The target is a DUF5397 domain-containing protein from Pseudomonadota.

Target sequence: MSSKSEQKIGKDADLASPSVPVGEIKSFGPFGPKYEVGKALRQLEEGEWLVEITLVETGEKTEYRLSSLLEDPAAK

Starting nanobody, numbered sequentially along the chain: QVQLQESGGGLVQAGGSLRLSCAVSGISLSRLTKYWYRQAPGKQRELVAIIISETFTYYADSAKGRFTISRDNTKNTVYLQMDNLKPEDTAVYYCNADRRRQDYWGQGTQVTVSS

Structure prediction before any mutation:
């Protein structure tokens, strides 16, 4: 039973994982429906990740590009 | 440089159908999220549909069940099939291929639905 070393092996592993505003509510663009930001799921390519999002109105979950998510406006 | 060119609008009677096209050049469709927006006279621009992947699409309530967004990667083109059109669907329809490039709105394509 060990559990000492975390796998922050490579501090860069955490830096390779992007900062994702988990739990924030945003909208698809200024005119779109609201969604809640979930966790990063996987990397698509250098500098791009897929993040789980949950549509507020339907509860439906899907994958969404982090670059798009970061540019979407915050919603309340 | 990414460019968007909309086409396929026109005049149609209520109950009719139109298919809009948005040809994309400068980048592969597979690397983009695609949107259709519309703006009626005197109203704010509103989202109509999003295609995030071939397995995930979203439609505004006003479009659900009547409009279908799709893409054809071999033609690098996104489509909006509009069925059972109503006068309130009258608007200029715009496609947008990337949030970072929202400034790449084309001139739009006019859809006019007569009652």
């Amino acid at each position: 039973m060990s559990s000492k070393s975390e796998q922050k092996i490579g501090k860069d592993a955490d830096l390779a994982s992007p900062s994702v505003p988990v739990g924030e509510i945003k909208s698809f663009g200024p005119f779109g429906p609201k969604y809640e930001v979930g966790k990063a799921l996987r990397q698509l390519e250098e500098g791009e990740w897929l993040v789980e999002i949950t549509l507020v109105e339907t509860g439906e979950k899907t994958e969404y590009r982090l670059s798009s998510l970061l540019e979407d406006p915050a919603a309340k | 440089q990414v460019q968007l060119q909309e086409s396929g609008g026109g005049l149609v009677q209520a109950g009719g159908s139109l298919r809009l096209s948005c040809a994309v050049s400068g980048i592969s469709l597979s690397r983009l999220t695609k949107y259709w927006y519309r703006q009626a006279p005197g109203k704010q621009r509103e989202l109509v549909a999003i295609i995030i992947s071939e397995t995930f699409t979203y439609y505004a309530d006003s479009a659900k069940g009547r409009f279908t967004i799709s893409r054809d990667n071999t033609k690098n083109t996104v489509y909006l099939q509009m069925d059972n059109l109503k006068p309130e669907d009258t608007a200029v329809y715009y496609c947008n291929a990337d949030r970072r490039r929202q400034d790449y709105w084309g001139q739009g394509t006019q859809v006019t639905v007569s009652s």

All structures and binding outcomes here are predicted from models of the target and binder together, and none is measured.

## Variant 1

Q: What do the binder mutations Tyr58Ile in CDR2 and Arg99Lys in CDR3 do?

A: Computed binding is essentially unchanged. Neither design settles into a reliable pose, so there are no contacts to interpret. The starting sequence remains the baseline.

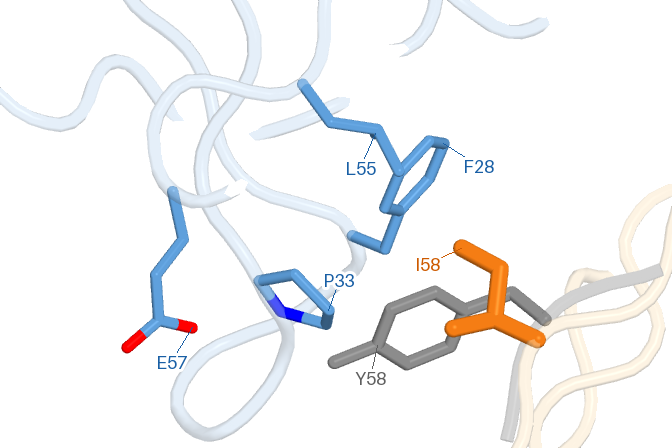
Tyr58Ile near target Phe28, Pro33, Leu55 and Glu57, with the old side chain gray, the new one orange and target residues blue. In every panel, a dashed line is a polar contact in that particular model; the text follows the consensus of the predictions, so the two can differ.

## Variant 2

Q: How does the binder fare with Ser53Asn in CDR2 and Asp98Tyr in CDR3?

A: Computed binding goes up, and a credible pose emerges. Asn53 hydrogen bonds to Thr62 on a target strand. Tyr98 lies against target loop residues Gly29, Pro30 and Pro73 and hydrogen bonds to the backbone of Glu71. An aromatic ring probably suits this proline-rich patch better than a carboxylate, though the two mutations' contributions cannot be separated. Both enter the baseline.

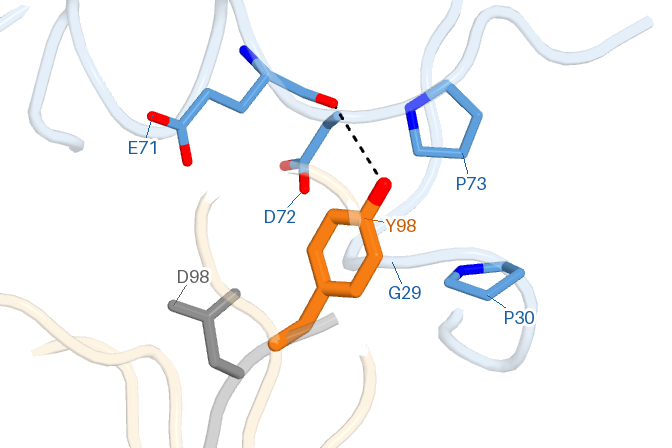
Asp98Tyr near target Gly29, Pro30, Glu71, Asp72 and Pro73, with the old binder laid onto the new pose.

## Variant 3

Q: What follows from Thr33Pro in the binder's CDR1?

A: It is predicted to be tolerated, without a gain. Thr33 touches target Phe28 and hydrogen bonds to Tyr64, whereas proline, lacking a hydroxyl, simply rests against Tyr64. The new nonpolar contact may offset what is lost. The baseline keeps threonine.

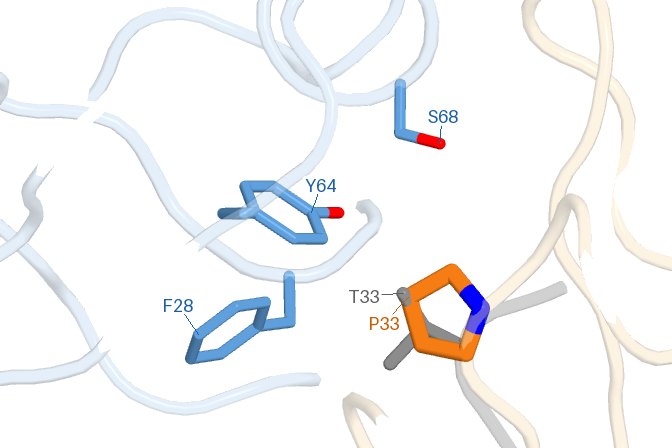
Thr33Pro beside target Phe28, Tyr64 and Ser68.

## Variant 4

Q: What is the effect of Ser30Glu, also in CDR1?

A: Computed binding holds level. The backbone of Ser30 hydrogen bonds to target Arg65, while Glu30 only grazes that residue despite their opposite charges. Next door, binder Arg31 gains a salt bridge with target Glu45. These changes may cancel, and the mutation is not kept.

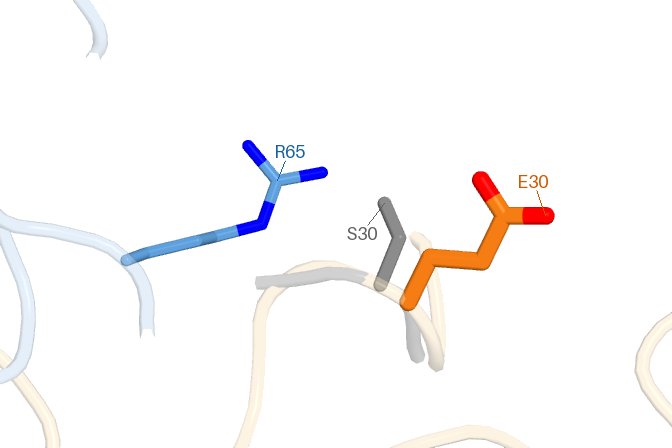
Ser30Glu beside target Arg65.

## Variant 5

Q: What happens when Leu29Val accompanies Thr33Pro in CDR1?

A: The pair is predicted to be advantageous and joins the baseline. Binder position 33 again trades its Phe28 contact and Tyr64 hydrogen bond for packing against target Tyr64. Neither Leu29 nor Val29 makes lasting contact with the target. Since Thr33Pro alone is neutral, the gain appears to need Val29, by itself or with the proline. The contacts do not explain why, though an effect on loop shape is possible.

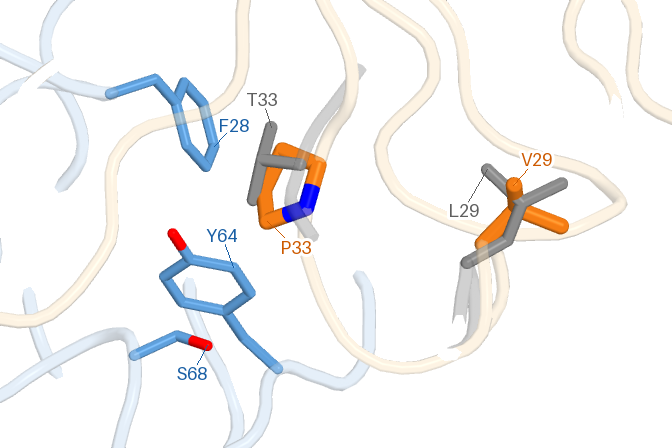
Thr33Pro and Leu29Val, with target Phe28, Tyr64 and Ser68.

## Variant 6

Q: How does the design respond to Ile50Ser in CDR2?

A: Computed binding goes down sharply. Ile50 sits against Phe28 and Pro33, a hydrophobic patch on the target's strands, and with serine the model no longer finds a dependable pose. A small polar side chain presumably cannot cover this patch, which suggests that Ile50 anchors the interface. It stays in the baseline.

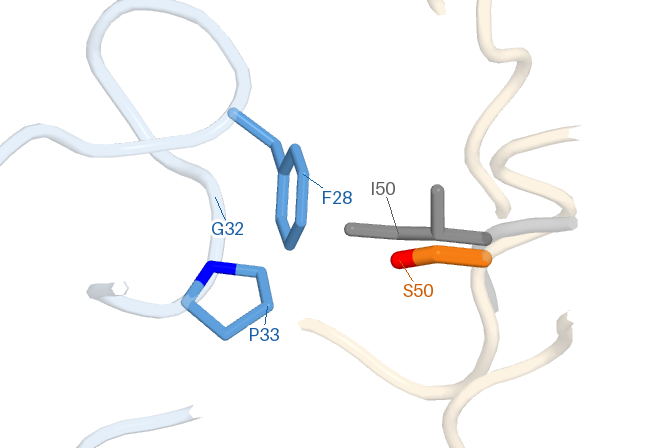
Ile50Ser near target Phe28, Gly32 and Pro33.

## Variant 7

Q: What does Arg31Lys in CDR1 change?

A: The swap is predicted to be tolerated but brings no improvement. Binder Arg31 lies near the like charge of target Arg65, and lysine, still positive, just brushes Arg65 and Ser68. Elsewhere, binder Arg101 loses a hydrogen bond to the backbone of target Leu70. Either basic residue seems acceptable at this stage, and arginine is retained.

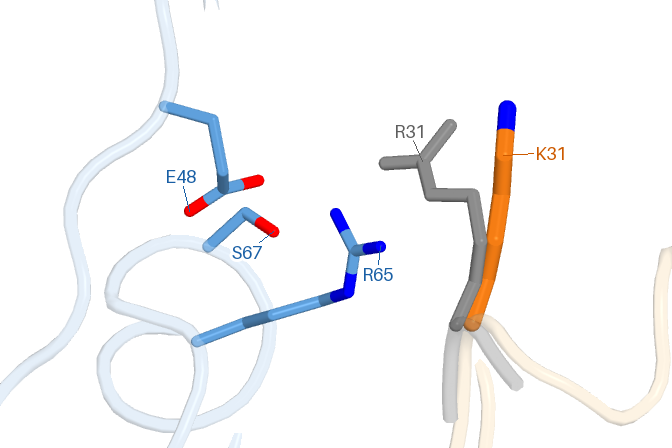
Arg31Lys near target Glu48, Arg65 and Ser67.

## Variant 8

Q: What comes of Asp103Met in CDR3?

A: Computed binding goes up. Asp103 hardly reaches target Pro30, but methionine packs against both Pro30 and Phe31. A flexible, nonpolar side chain is a plausible match for this hydrophobic loop. The gain comes even though binder Tyr37 loses contact with target Phe31 and binder Arg101 loses its hydrogen bond to the target's Leu70 backbone. Met103 is carried forward.

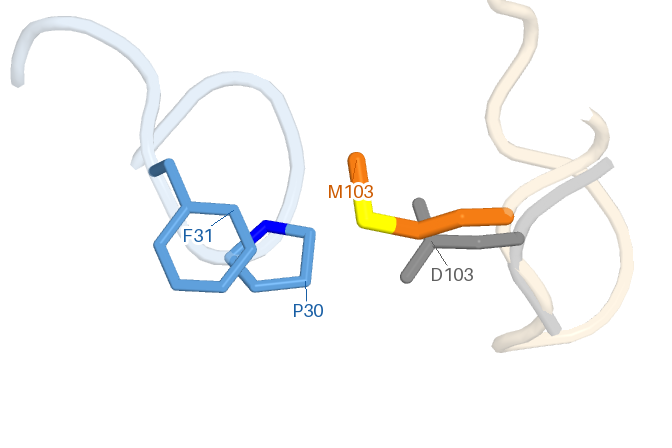
Asp103Met beside target Pro30 and Phe31.

## Variant 9

Q: How does Tyr98Arg in CDR3 affect the design?

A: It is predicted to be severely damaging. Arginine forms a salt bridge with target Asp72 but gives up the ring's packing on Gly29, Pro30 and Pro73. Binder Tyr58 also loses target Leu55, and binder Met103 loses target Phe31, while binder Tyr37 gains a hydrogen bond to the Pro30 backbone. The new polar contacts apparently cannot replace so much nonpolar contact. The baseline keeps Tyr98.

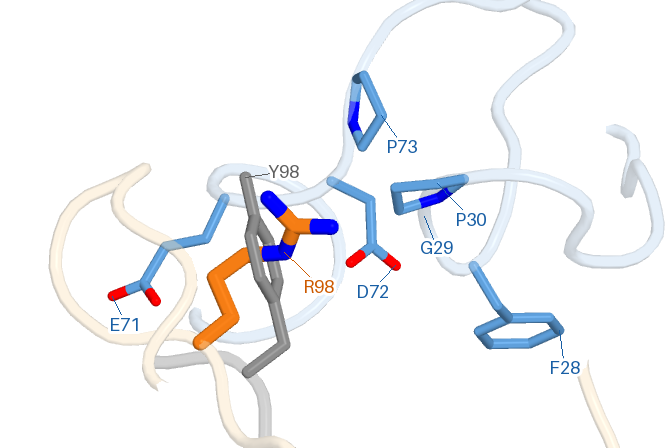
Tyr98Arg among target Phe28, Gly29, Pro30, Glu71, Asp72 and Pro73.

## Variant 10

Q: What do Leu32Asp in CDR1 and Phe56Ile in CDR2 do together?

A: Computed binding goes down, and neither is kept. Asp32 hydrogen bonds to target Ser68, which leucine only skims. However, Phe56 spans target Leu55, Glu60 and Thr62, while isoleucine reaches only Thr62, and binder Tyr58 loses Leu55 too. New contacts from binder Arg31, Tyr37 and Arg101 to target Glu48, Phe31 and Glu71, respectively, do not make up the difference. Lost CDR2 packing is a likely cause, but Asp32 may share responsibility.

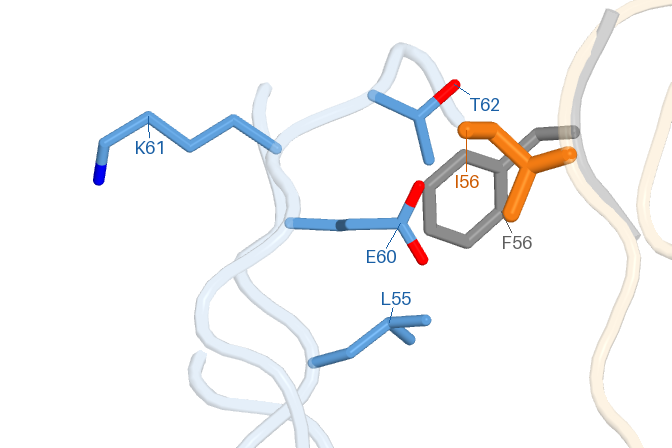
Phe56Ile beside target Leu55, Glu60, Lys61 and Thr62.

## Variant 11

Q: What is the result of Arg101Gly with Gln102Val in CDR3?

A: Both together are predicted to be tolerated, leaving the baseline as it is. The backbone hydrogen bond from binder position 101 to target Glu71 disappears, and position 102 has no persistent target contact with either residue. Binder Tyr37 regains target Phe31. These two CDR3 side chains seem to contribute little.

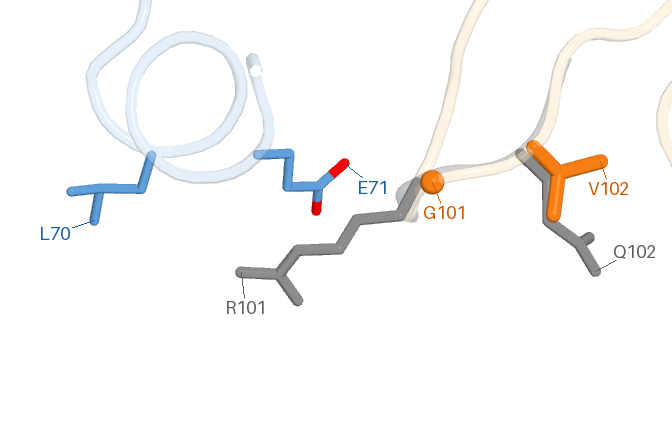
Arg101Gly and Gln102Val, with target Leu70 and Glu71.

## Variant 12

Q: What does Tyr98Phe in CDR3 do?

A: Computed binding barely moves. Phenylalanine covers target Gly29, Pro30 and Pro73 just as tyrosine does. Set beside the arginine result, this suggests that the ring matters and the hydroxyl is dispensable. Tyrosine stays.

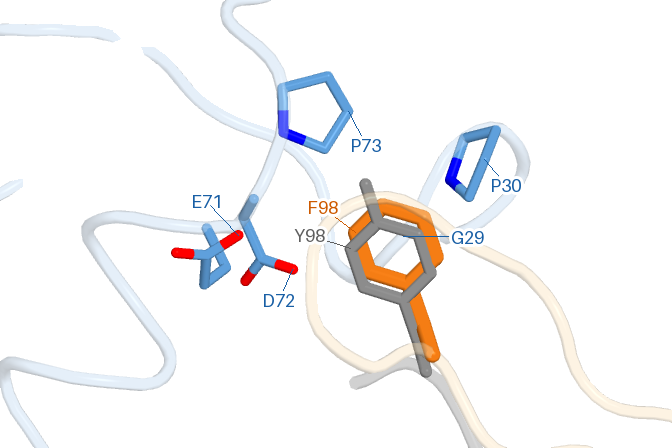
Tyr98Phe near target Gly29, Pro30, Glu71, Asp72 and Pro73.

## Variant 13

Q: How do Arg100Gly and Arg101Tyr in CDR3 fare?

A: There is no appreciable shift in computed binding. Position 100 hydrogen bonds to target Glu71 through its backbone, which glycine can do equally well. Tyr101 rests on Glu71 in place of Arg101's backbone hydrogen bond. Neither positive charge appears necessary, even beside an acidic target residue. The pair is not adopted.

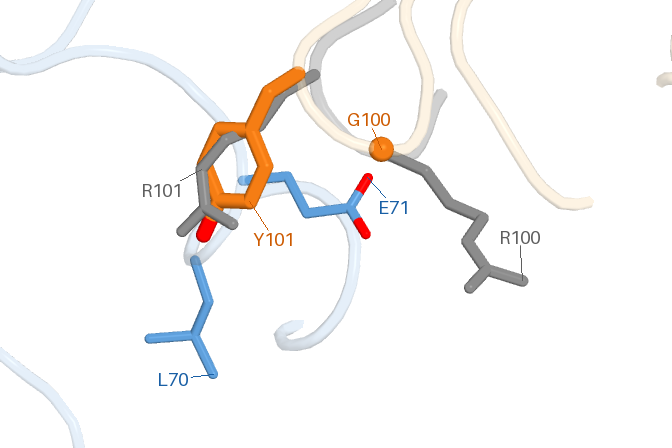
Arg101Tyr and Arg100Gly, with target Leu70 and Glu71.

## Variant 14

Q: What follows from Asn53Asp in CDR2?

A: Computed binding goes down steeply. Asn53 hydrogen bonds to target Thr62 and the backbone of Glu63, whereas aspartate loses both bonds and makes only glancing contact with Glu63. The two side chains are similar in shape, but aspartate lacks the amide's hydrogen bond donor and brings a negative charge toward an acidic strand, either of which could explain the loss. A new contact between binder Leu47 and target Pro33 does not compensate. Asn53 remains.

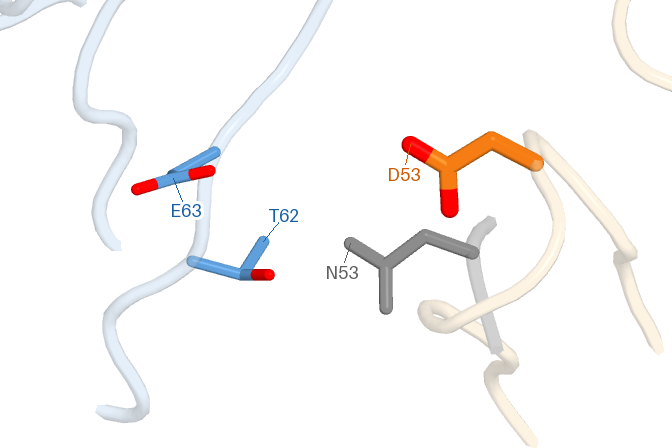
Asn53Asp beside target Thr62 and Glu63.

## Variant 15

Q: What is the effect of Lys34Met in CDR1?

A: It is predicted to be strongly advantageous and becomes part of the baseline. Neither side chain has a stable contact with the target, and the contact gained is between binder Tyr37 and target Phe31. That contact also appears in variants that do not improve, so it does not account for the gain. Position 34 usually points into a nanobody's core, where methionine may support the binding loops better than a charged lysine.

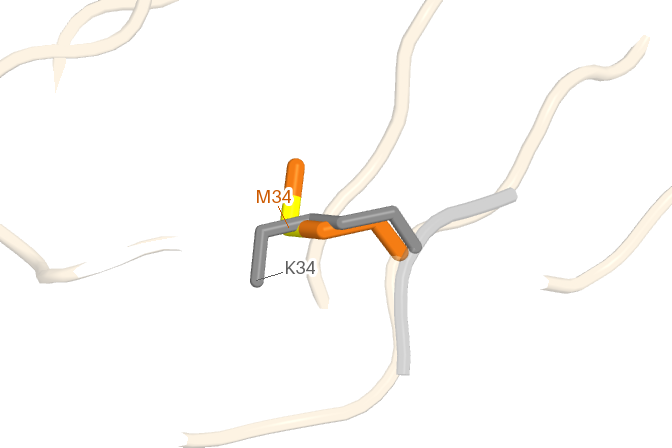
Lys34Met, with no target residue close enough to be drawn.

## Variant 16

Q: How does the design respond to Arg31Trp in CDR1?

A: The mutation is predicted to be damaging. In the current baseline, binder Arg31 forms a salt bridge with target Glu45. It also packs against target Arg65, despite their like charges, and hydrogen bonds to it through its own backbone. Tryptophan keeps only the packing. Given that lysine is tolerated on an earlier baseline, a flexible, positive side chain seems to suit this site better than a bulky ring. Arg31 is kept.

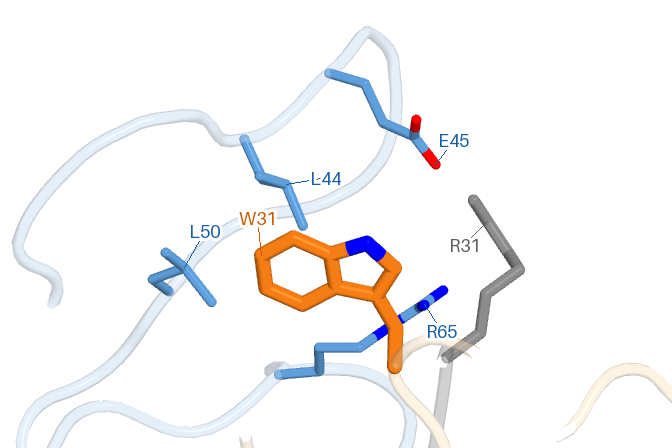
Arg31Trp near target Leu44, Glu45, Leu50 and Arg65.

## Variant 17

Q: What happens with Phe56Val in CDR2?

A: Computed binding goes down. Valine still touches target Glu60 and Thr62 but falls short of Leu55, and binder Tyr58 loses Leu55 as well. The same Leu55 contacts vanish in the variant containing Phe56Ile. Here the mutation stands alone, supporting the inference that smaller branched side chains cannot cover this surface as the ring does. The baseline retains Phe56.

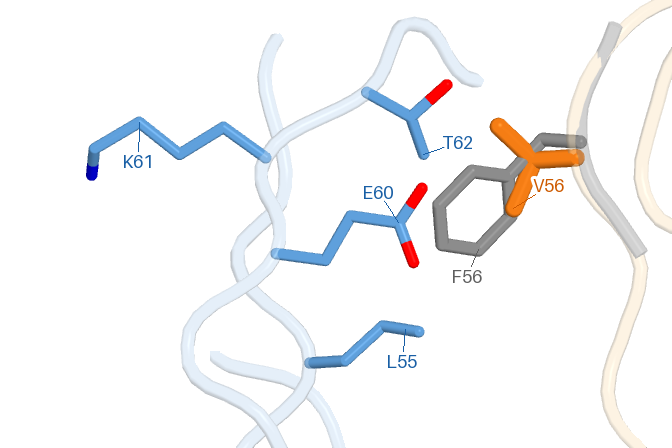
Phe56Val beside target Leu55, Glu60, Lys61 and Thr62.

## Variant 18

Q: What does Arg100His in CDR3 change?

A: It is predicted to be tolerated, with no real gain. Arg100 makes only slight contact with target Glu71 in this baseline. His100 forms a backbone hydrogen bond to it, and binder Tyr98 gains packing on it. As with glycine at position 100, the side chain's identity seems to matter little, and the baseline is unchanged.

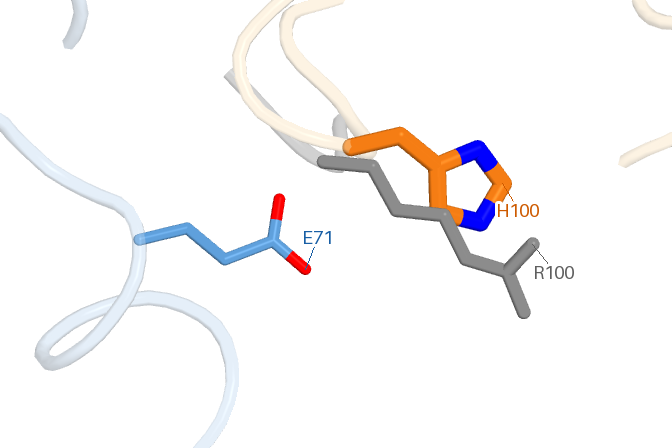
Arg100His beside target Glu71.

## The resulting design

The best design is variant 15, which carries Leu29Val, Thr33Pro, Lys34Met, Ser53Asn, Asp98Tyr and Asp103Met. Its computed binding is far above that of the starting nanobody, and its interface is modeled with confidence.

Final sequence: QVQLQESGGGLVQAGGSLRLSCAVSGISVSRLPMYWYRQAPGKQRELVAIIINETFTYYADSAKGRFTISRDNTKNTVYLQMDNLKPEDTAVYYCNAYRRRQMYWGQGTQVTVSS

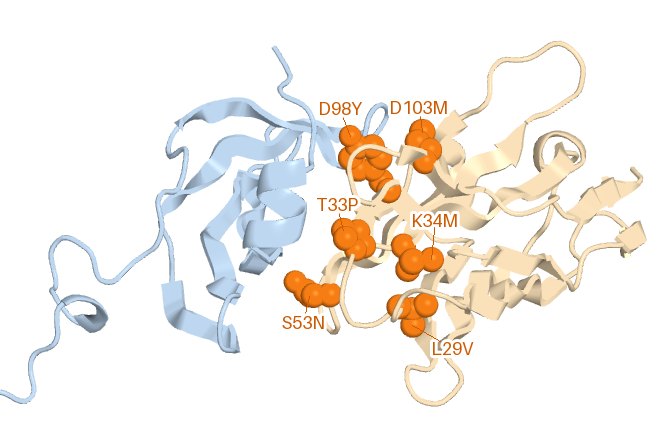
The whole final complex, with the target pale blue, the binder pale orange and the side chains that differ from the start shown as orange spheres.

## What the target wants

The predictions favor broad nonpolar coverage of the target. On its strands, that means a hydrophobic residue at binder position 50 against Phe28 and Pro33, and a large ring at 56 across Leu55, Glu60 and Thr62. On its loops, it means tyrosine or phenylalanine at 98 against Gly29, Pro30 and Pro73, and methionine at 103 against Pro30 and Phe31. Binder Pro33, Tyr35, Tyr37, Ile52 and Tyr58 complete this packing in the model.

The favored polar residues are a neutral amide at binder position 53, bonding to target Thr62 and the Glu63 backbone, and a basic residue at 31 near target Glu45. Away from the contact surface, the predictions favor Met34, and Val29 in combination with Pro33. Binder positions 100 to 102 appear permissive.

The models argue against serine at 50, aspartate at 53, smaller branched residues at 56, tryptophan at 31, and trading the ring at 98 for a charge, even one that forms a salt bridge.